Mutational analysis of a nanobody designed against glyoxalase

The nanobody covers a glyoxalase surface made of β-strands, adjoining loops and the C-terminal tail, where tyrosines and aliphatic side chains lie among charged groups.

Target sequence: MTDVSLITYTVTDLAAAKRFFGELIGAEPYADMPGYVGYRSGEIEIGLVPNAAKSEPDALPYWTVRDIAASVHALVDAGGTIVQEIRDVGYGLLVASVQDPNGAIVGLRQPPG

Starting nanobody sequence: QVQLQESGGGLVQTGGSLRLSCKASGRTSSINAMAWSRQAPGKQREFVASIIAINDYTYYSGSVKGRFTVSRDNAKETVYLQMNDLKPEDSAVYYCAASRLAGAGDKLEAYDYWGRGTQVTVSS

In silico complex, binder last:
């Protein structure tokens, strides 16, 4: 059971992004902090992440997987290149990212437990 | 079913330090963010500090920023609150909270699970 559950947007102007995505989504954020703004849009979470050094916008879809090590291995066998190694980002939540042969990047998340 | 257990509260002198712990147990696979809140007698529960997994972002209320530090131990499924330079106005019951939302932070309404609390009393 593998679904996109979160899309993060790296933004250089958080206030402008909040106005734009607030209008697009039509909802108040569930979190509104200087370092992260979060919205729910149906079954998906939309996260705005400030990064003043980034010169290009970056949208990263995260796919929830049951076994991240197996998923990374399968994607590499299918021609992928690891961009971010598996790491624990808190509470046993594991993340990684893999680039497809054409340059598209996907994120992977394995929930704790 | 998620259970949150706070510990580490107690009586401390003004200027002192305490370290609170919150251990999560049960079906912890549904937990993506954790936070601390507090409630003093006669006051509304207020946000204290949070840590989100997306970018290890920590966020603090203005009243505790610079004095309190939230951290985690992933191997033990535990979140800590280091409280330094404690003041009498920090006296409260401190509650641990957890959320299924990936970036839950400053808004207490975003938290799904709550602990029973641990009392912190700061004497003058």
């Amino acid at each position: 059971m593998t679904d996109v559950s979160l899309i993060t947007y790296t933004v250089t102007d958080l206030a402008a992004a909040k106005r734009f995505f607030g209008e697009l989504i039509g909802a108040e954020p569930y979190a509104d902090m200087p370092g992260y703004v979060g919205y729910r849009s149906g079954e998906i979470e939309i996260g705005l992440v400030p990064n003043a050094a980034k010169s290009e916008p970056d949208a990263l879809p995260y796919w929830t997987v049951r076994d991240i090590a197996a998923s990374v291995h399968a994607l590499v066998d299918a021609g992928g290149t690891i961009v971010q190694e598996i790491r624990d980002v808190g509470y046993g939540l594991l993340v990684a990212s893999v680039q497809d042969p054409n340059g598209a990047i996907v994120g992977l998340r394995q929930p704790p437990g | 079913q998620v259970q949150l257990q706070e510990s580490g509260g107690g009586l401390v002198q003004t200027g002192g330090s305490l370290r609170l712990s919150c251990k999560a147990s049960g079906r912890t696979s549904s937990i993506n963010a954790m936070a601390w809140s507090r409630q003093a007698p006669g006051k509304q529960r207020e946000f204290v500090a949070s840590i989100i997994a997306i970018n290890d972002y920590t966020y603090y209320s203005g009243s505790v920023k610079g004095r309190f530090t939230v951290s985690r131990d992933n191997a033990k499924e535990t979140v800590y609150l280091q409280m330094n330079d404690l003041k009498p106005e920090d006296s409260a019951v401190y509650y641990c909270a957890a959320s299924r939302l990936a970036g839950a932070g400053d808004k207490l309404e975003a938290y799904d699970y709550w602990g029973r609390g641990t009392q912190v009393t700061v004497s003058s």

All structures and binding effects here are computed, and none is measured. Numbering is sequential along each chain and follows no antibody scheme. Each candidate mutates the current lead, initially the starting nanobody, and is compared with it.

The first candidate is M34→I + Y59→M + A102→L. M34 in CDR1 rests on target Y91, Y59 in CDR2 lies against target M33 and P34, and A102 in CDR3 makes a backbone hydrogen bond to target E45. Carrying these mutations, the nanobody is predicted to be a far weaker binder than the current lead. No reliable complex emerges, and the loss cannot be assigned to one mutation.

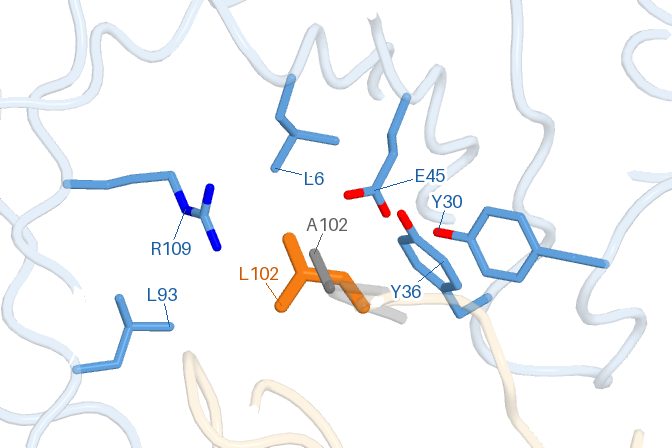
A102→L overlaid on the earlier pose near target L6, Y30, Y36, E45, L93 and R109, with the old side chain gray, the new one orange and target residues blue. Only one of the repeated predictions is pictured each time, with dashes for its possible hydrogen bonds; the discussion ignores those that don't recur across predictions.

A102→L is next made alone, at the residue bonded to target E45. Once it is introduced, predicted binding becomes neither tighter nor weaker, and it is not retained. Leucine keeps the backbone bond and adds contact with target L6, E45 and R109. The preceding loss therefore probably involves M34→I, Y59→M or the combination.

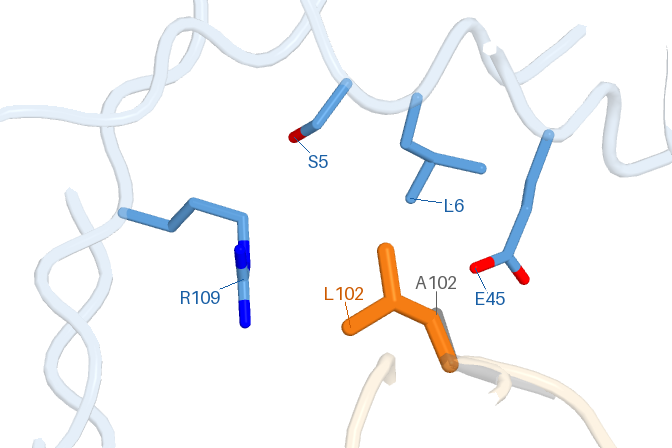
A102→L beside target S5, L6, E45 and R109.

G105→E replaces a CDR3 glycine that grazes target A31 and M33. Modelled binding by this variant trails far behind that of the current lead. Its placement is uncertain; the loop may need glycine's flexibility or lack room for a charged side chain.

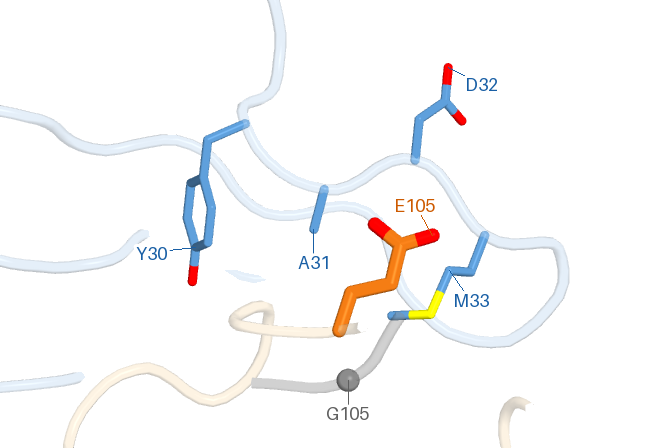
G105→E beside target Y30, A31, D32 and M33.

A110→V enlarges a CDR3 residue just within reach of target Y30. The model suggests that affinity stays about where it was, so the current lead stands. Valine remains peripheral, and contacts gained and lost elsewhere may offset one another.

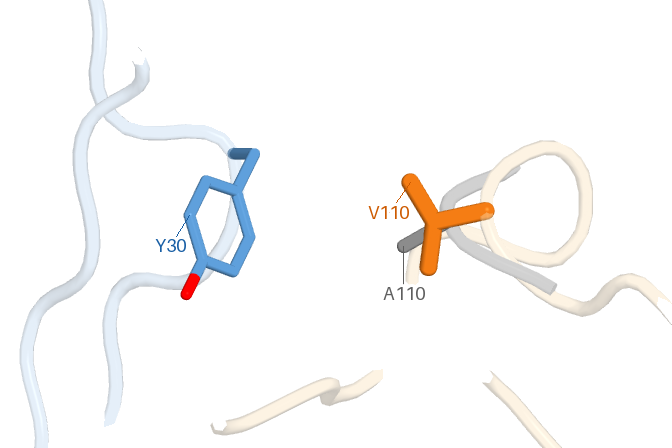
A110→V beside target Y30.

D106→T alters a CDR3 aspartate that lies against target D32 and M33 and hydrogen-bonds to the D32 backbone. Introducing it decreases predicted affinity. Without a dependable bound structure the cause is unclear, although a β-branched residue might distort the loop.

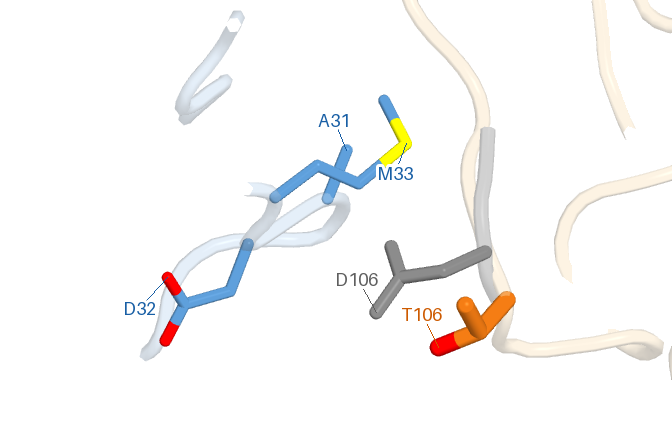
D106→T beside target A31, D32 and M33.

K107→D reverses the charge of a CDR3 lysine that hydrogen-bonds to the backbone of target P29. Carrying it, the nanobody is predicted to be a weaker binder than the current lead. The new contacts are unresolved, but the short aspartate side chain could not replace lysine as a donor to a backbone carbonyl.

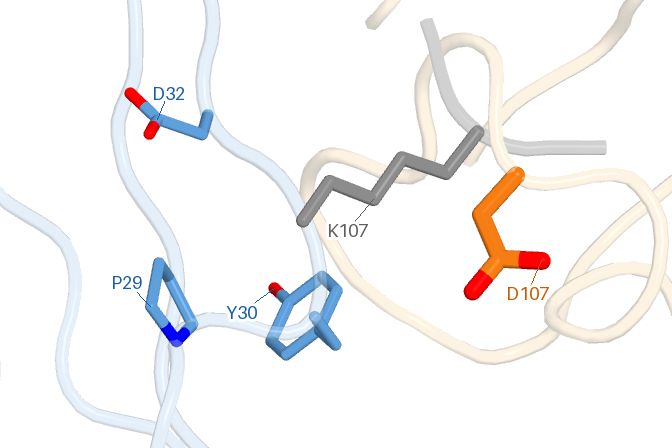
K107→D beside target P29, Y30 and D32.

S50→Y changes a CDR2 serine in marginal contact with target M33. With tyrosine in place, the nanobody is expected to become a weaker binder. It has no well-defined position on the target, perhaps because the ring crowds a space suited to a small residue.

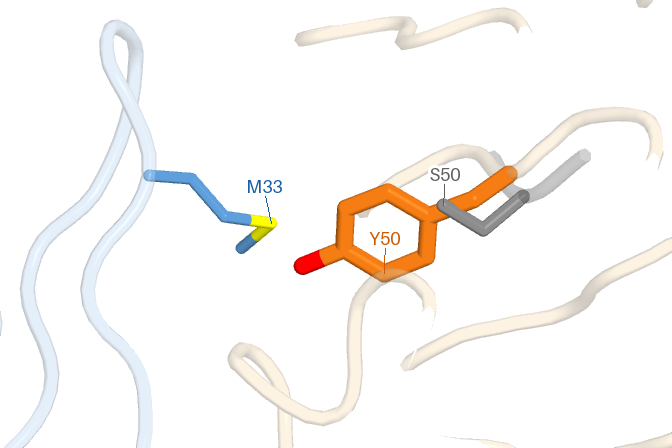
S50→Y beside target M33.

N32→G + Y57→N + L101→R spans all three CDRs. N32 hydrogen-bonds to target R109, Y57 contacts target M33 and G35 and bonds to the latter's backbone, and L101 nestles against target Y30, R40 and E45. Computed binding by this variant falls short of that of the current lead. No trustworthy structure results, and disruption at any of the three sites could be responsible.

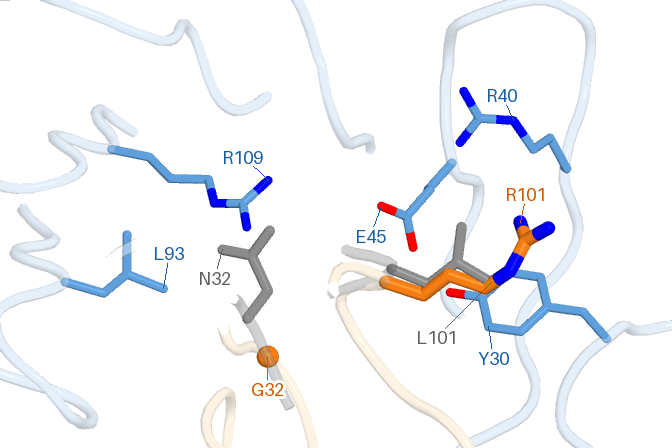
L101→R and N32→G with target Y30, R40, E45, L93 and R109.

S29→T + L101→F + A102→G changes two CDR3 residues adjoining target E45, together with S29 in CDR1, which touches target P112 and G113 and shares a backbone-to-backbone hydrogen bond with that proline. The model suggests that these mutations leave affinity far lower than before. The binding geometry is undetermined; added bulk at 101 or flexibility at 102 may contribute, but neither is isolated.

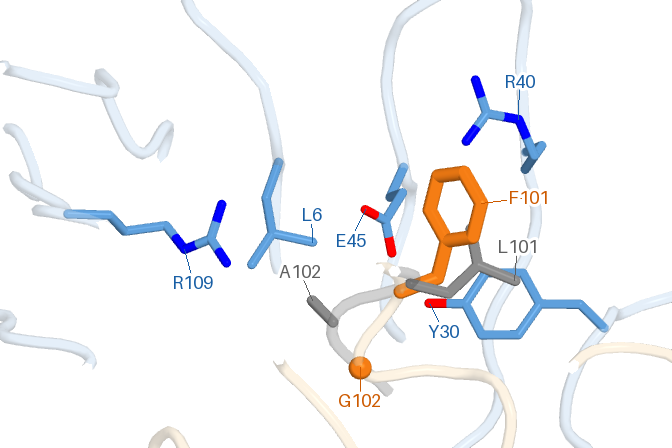
L101→F and A102→G overlaid on the earlier pose, with target L6, Y30, R40, E45 and R109.

S29→L alone replaces the same serine against target P112 and G113. Introducing it increases predicted affinity, and this candidate becomes the current lead. Leucine only brushes target P112, and the backbone bond disappears. Elsewhere, binder N55 gains a hydrogen bond to the target G35 backbone and binder Y57 reaches target P34, while binder I54 and R72 lose some packing. Similar shifts accompany A110→V without benefit, so the contacts do not readily explain the gain.

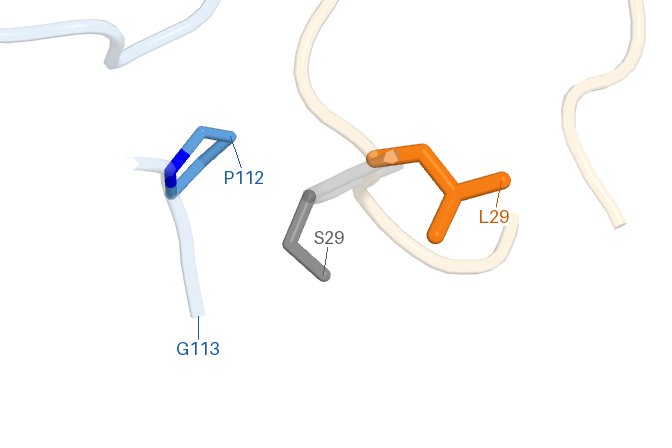
S29→L beside target P112 and G113.

S30→E places a charge at a CDR1 position lightly touching target L93, R109, P111 and P112. Carrying it, the nanobody is expected to be a weaker binder than the current lead. Glutamate finds no stable partner, and the new contacts of binder N55 and Y57 vanish, although binder D106 regains contact with target D32 and M33. An unpaired charge near the interface may be costly.

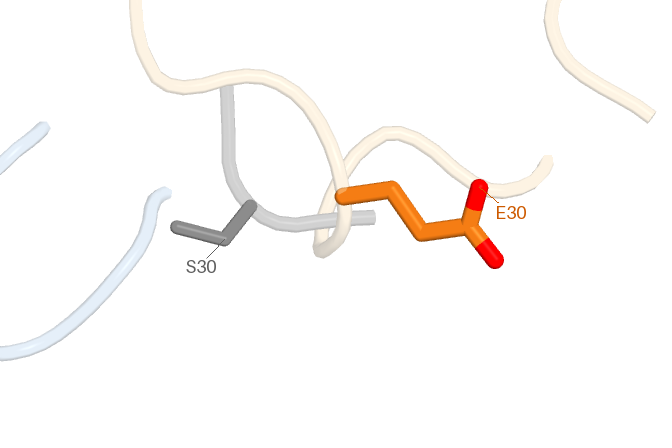
S30→E with the earlier binder overlaid on the new pose and no target residue near enough to draw.

In T28→H + S30→E + I54→V, the same serine changes along with T28 in CDR1, which rests on target P112, and I54 in CDR2, which meets target T8 and Y36. Once these are introduced, the nanobody is predicted to bind more tightly, and all three pass into the current lead. H28 skims target G113, E30 now lies against target P111, and V54 retains target Y36. The accompanying mutations may let glutamate settle more favorably, but their individual contributions are unknown.

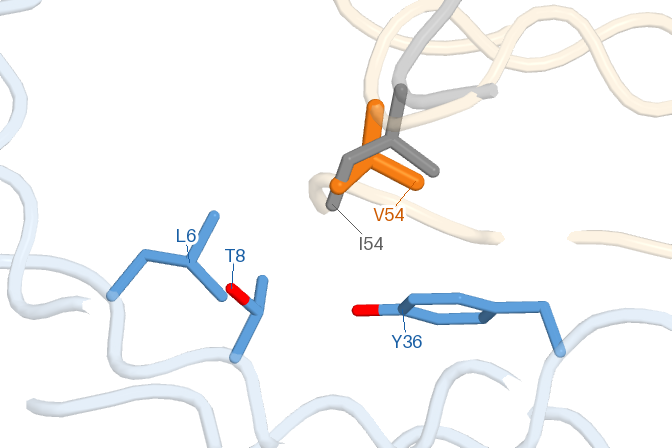
I54→V beside target L6, T8 and Y36.

A53→S adds a hydroxyl to a CDR2 residue lying against target V89. Modelled binding by this variant resembles that of the current lead, which is kept. Serine preserves the contact, suggesting that either small side chain fits.

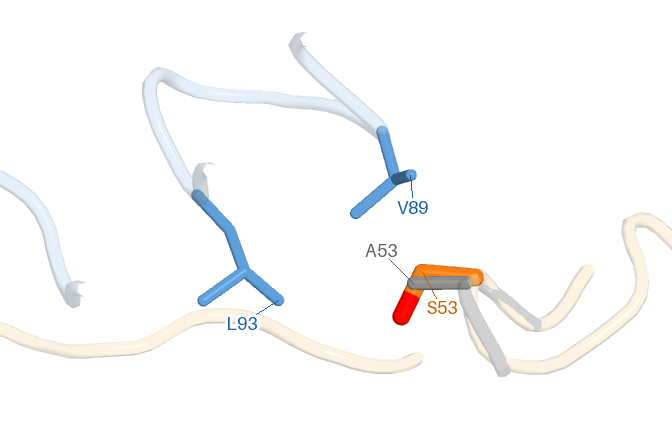
A53→S beside target V89 and L93.

Y57→Q removes a CDR2 tyrosine that spans target M33, P34 and G35 and hydrogen-bonds to the G35 backbone. The model suggests that this leaves affinity lower than before. Glutamine keeps only the packing against target G35, and other contacts rearrange. The ring probably supplies a broad nonpolar face for the methionine and proline that a flexible amide cannot.

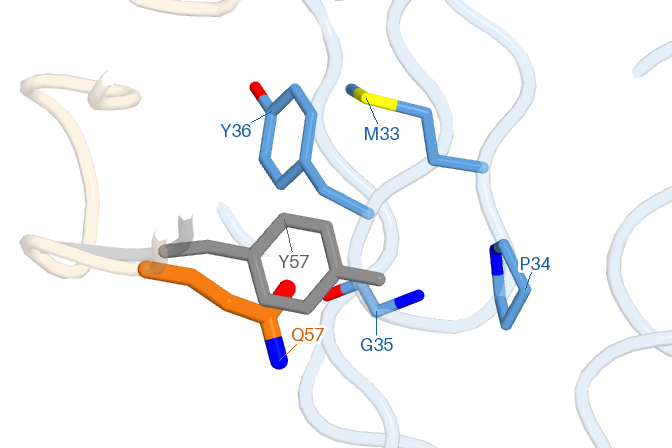
Y57→Q beside target M33, P34, G35 and Y36.

R100→A truncates a CDR3 arginine with only glancing contact to target E45. Introducing it leaves predicted affinity essentially unchanged, and it is not adopted. Alanine is equally marginal, which suggests that the arginine provides no important charge pairing.

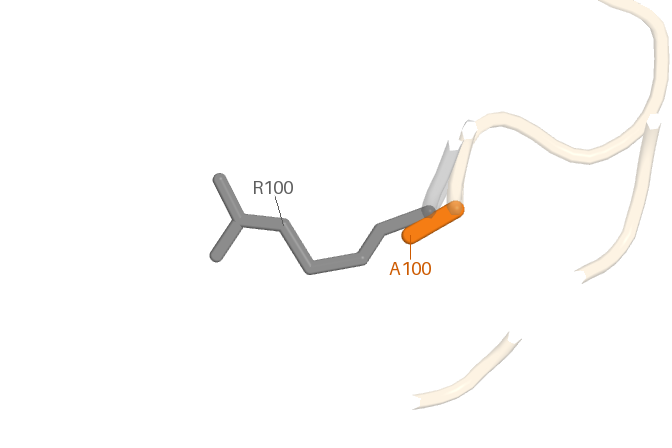
R100→A, with no target residue near enough to draw.

D106→R alters an aspartate that, in the current lead, contacts only target M33. Carrying it, the nanobody is predicted to bind no differently, and the current lead remains. Arginine makes no lasting target contact. The contrast with D106→T may reflect arginine's unbranched β-carbon, or the absence here of a bond to target D32 to lose.

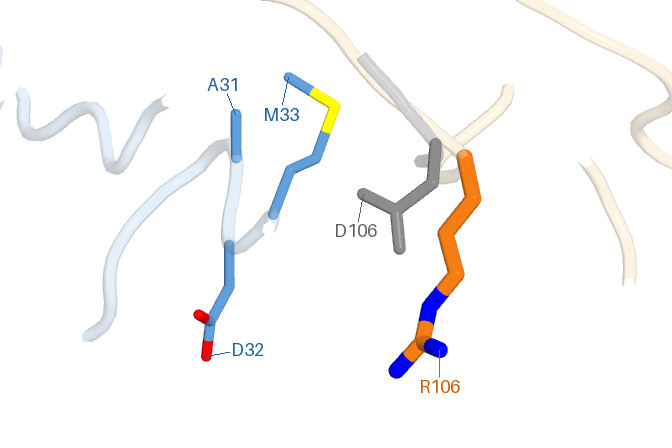
D106→R beside target A31, D32 and M33.

L101→W enlarges the CDR3 leucine seated among target Y30, R40 and E45. Once tryptophan is introduced, the nanobody is expected to become a far weaker binder. No convincing complex is obtained. The site plausibly favors a compact aliphatic group, consistent with the losses in the combinations containing arginine or phenylalanine here.

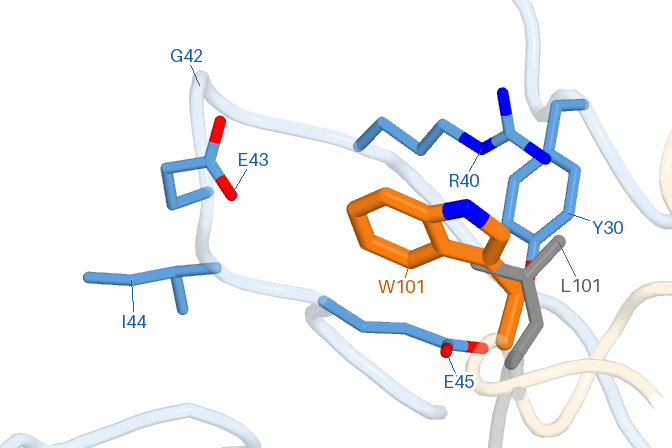
L101→W beside target Y30, R40 and G42 through E45.

M34→V shortens the CDR1 methionine resting on target Y91. Predicted binding by this variant surpasses that of the current lead, and the mutation is retained. Valine keeps that contact, binder C22 gains a backbone hydrogen bond to target Y91, and binder H28 closes onto target G113, although binder E77 approaches the like-charged target D88. A smaller side chain may let the tyrosine settle closer to the framework. The similar M34→I appears only in combination, so its own effect remains unknown.

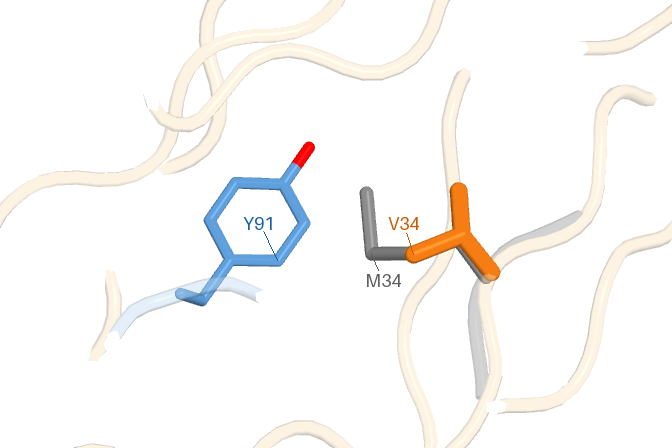
M34→V beside target Y91.

This last candidate is the best overall. It carries T28→H + S29→L + S30→E + M34→V + I54→V, has a confidently modelled interface, and is predicted to bind far better than the starting nanobody.

Final nanobody sequence: QVQLQESGGGLVQTGGSLRLSCKASGRHLEINAVAWSRQAPGKQREFVASIIAVNDYTYYSGSVKGRFTVSRDNAKETVYLQMNDLKPEDSAVYYCAASRLAGAGDKLEAYDYWGRGTQVTVSS

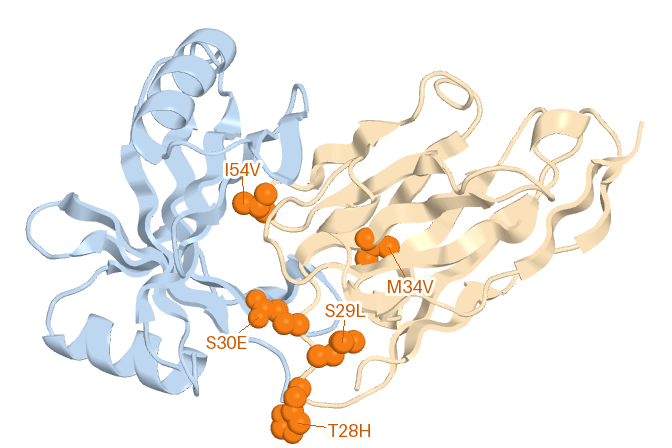
The final complex, with the target pale blue, the binder pale orange and side chains that differ from the start as orange spheres.

The predictions favor a binder that surrounds target Y91 with modest nonpolar side chains, here A24, I31, V34 and V79, supported by backbone hydrogen bonds from framework C22 and V79. Along target M33 to Y36, they favor tyrosine at binder position 57, accompanied by nonpolar packing from I52, V54 and Y59. In CDR3 they favor leucine at 101 against target Y30, R40 and E45, backbone bonds from positions 102 and 103, glycine at 105 and a donor such as lysine at 107. Near the target's tail, leucine is preferred to serine at binder position 29. Binder N32 hydrogen-bonds to target R109 and binder E30 forms a salt bridge with it in the final model, although that glutamate is unfavorable when introduced alone.

Binder positions 53, 100, 102 and 110 tolerate the single mutations examined without predicted gain, while tolerance at 106 depends on the residue or its context. The predictions disfavor large rings at 50 and 101, acidic residues at 105 and 107, and loss of the aromatic side chain at 57.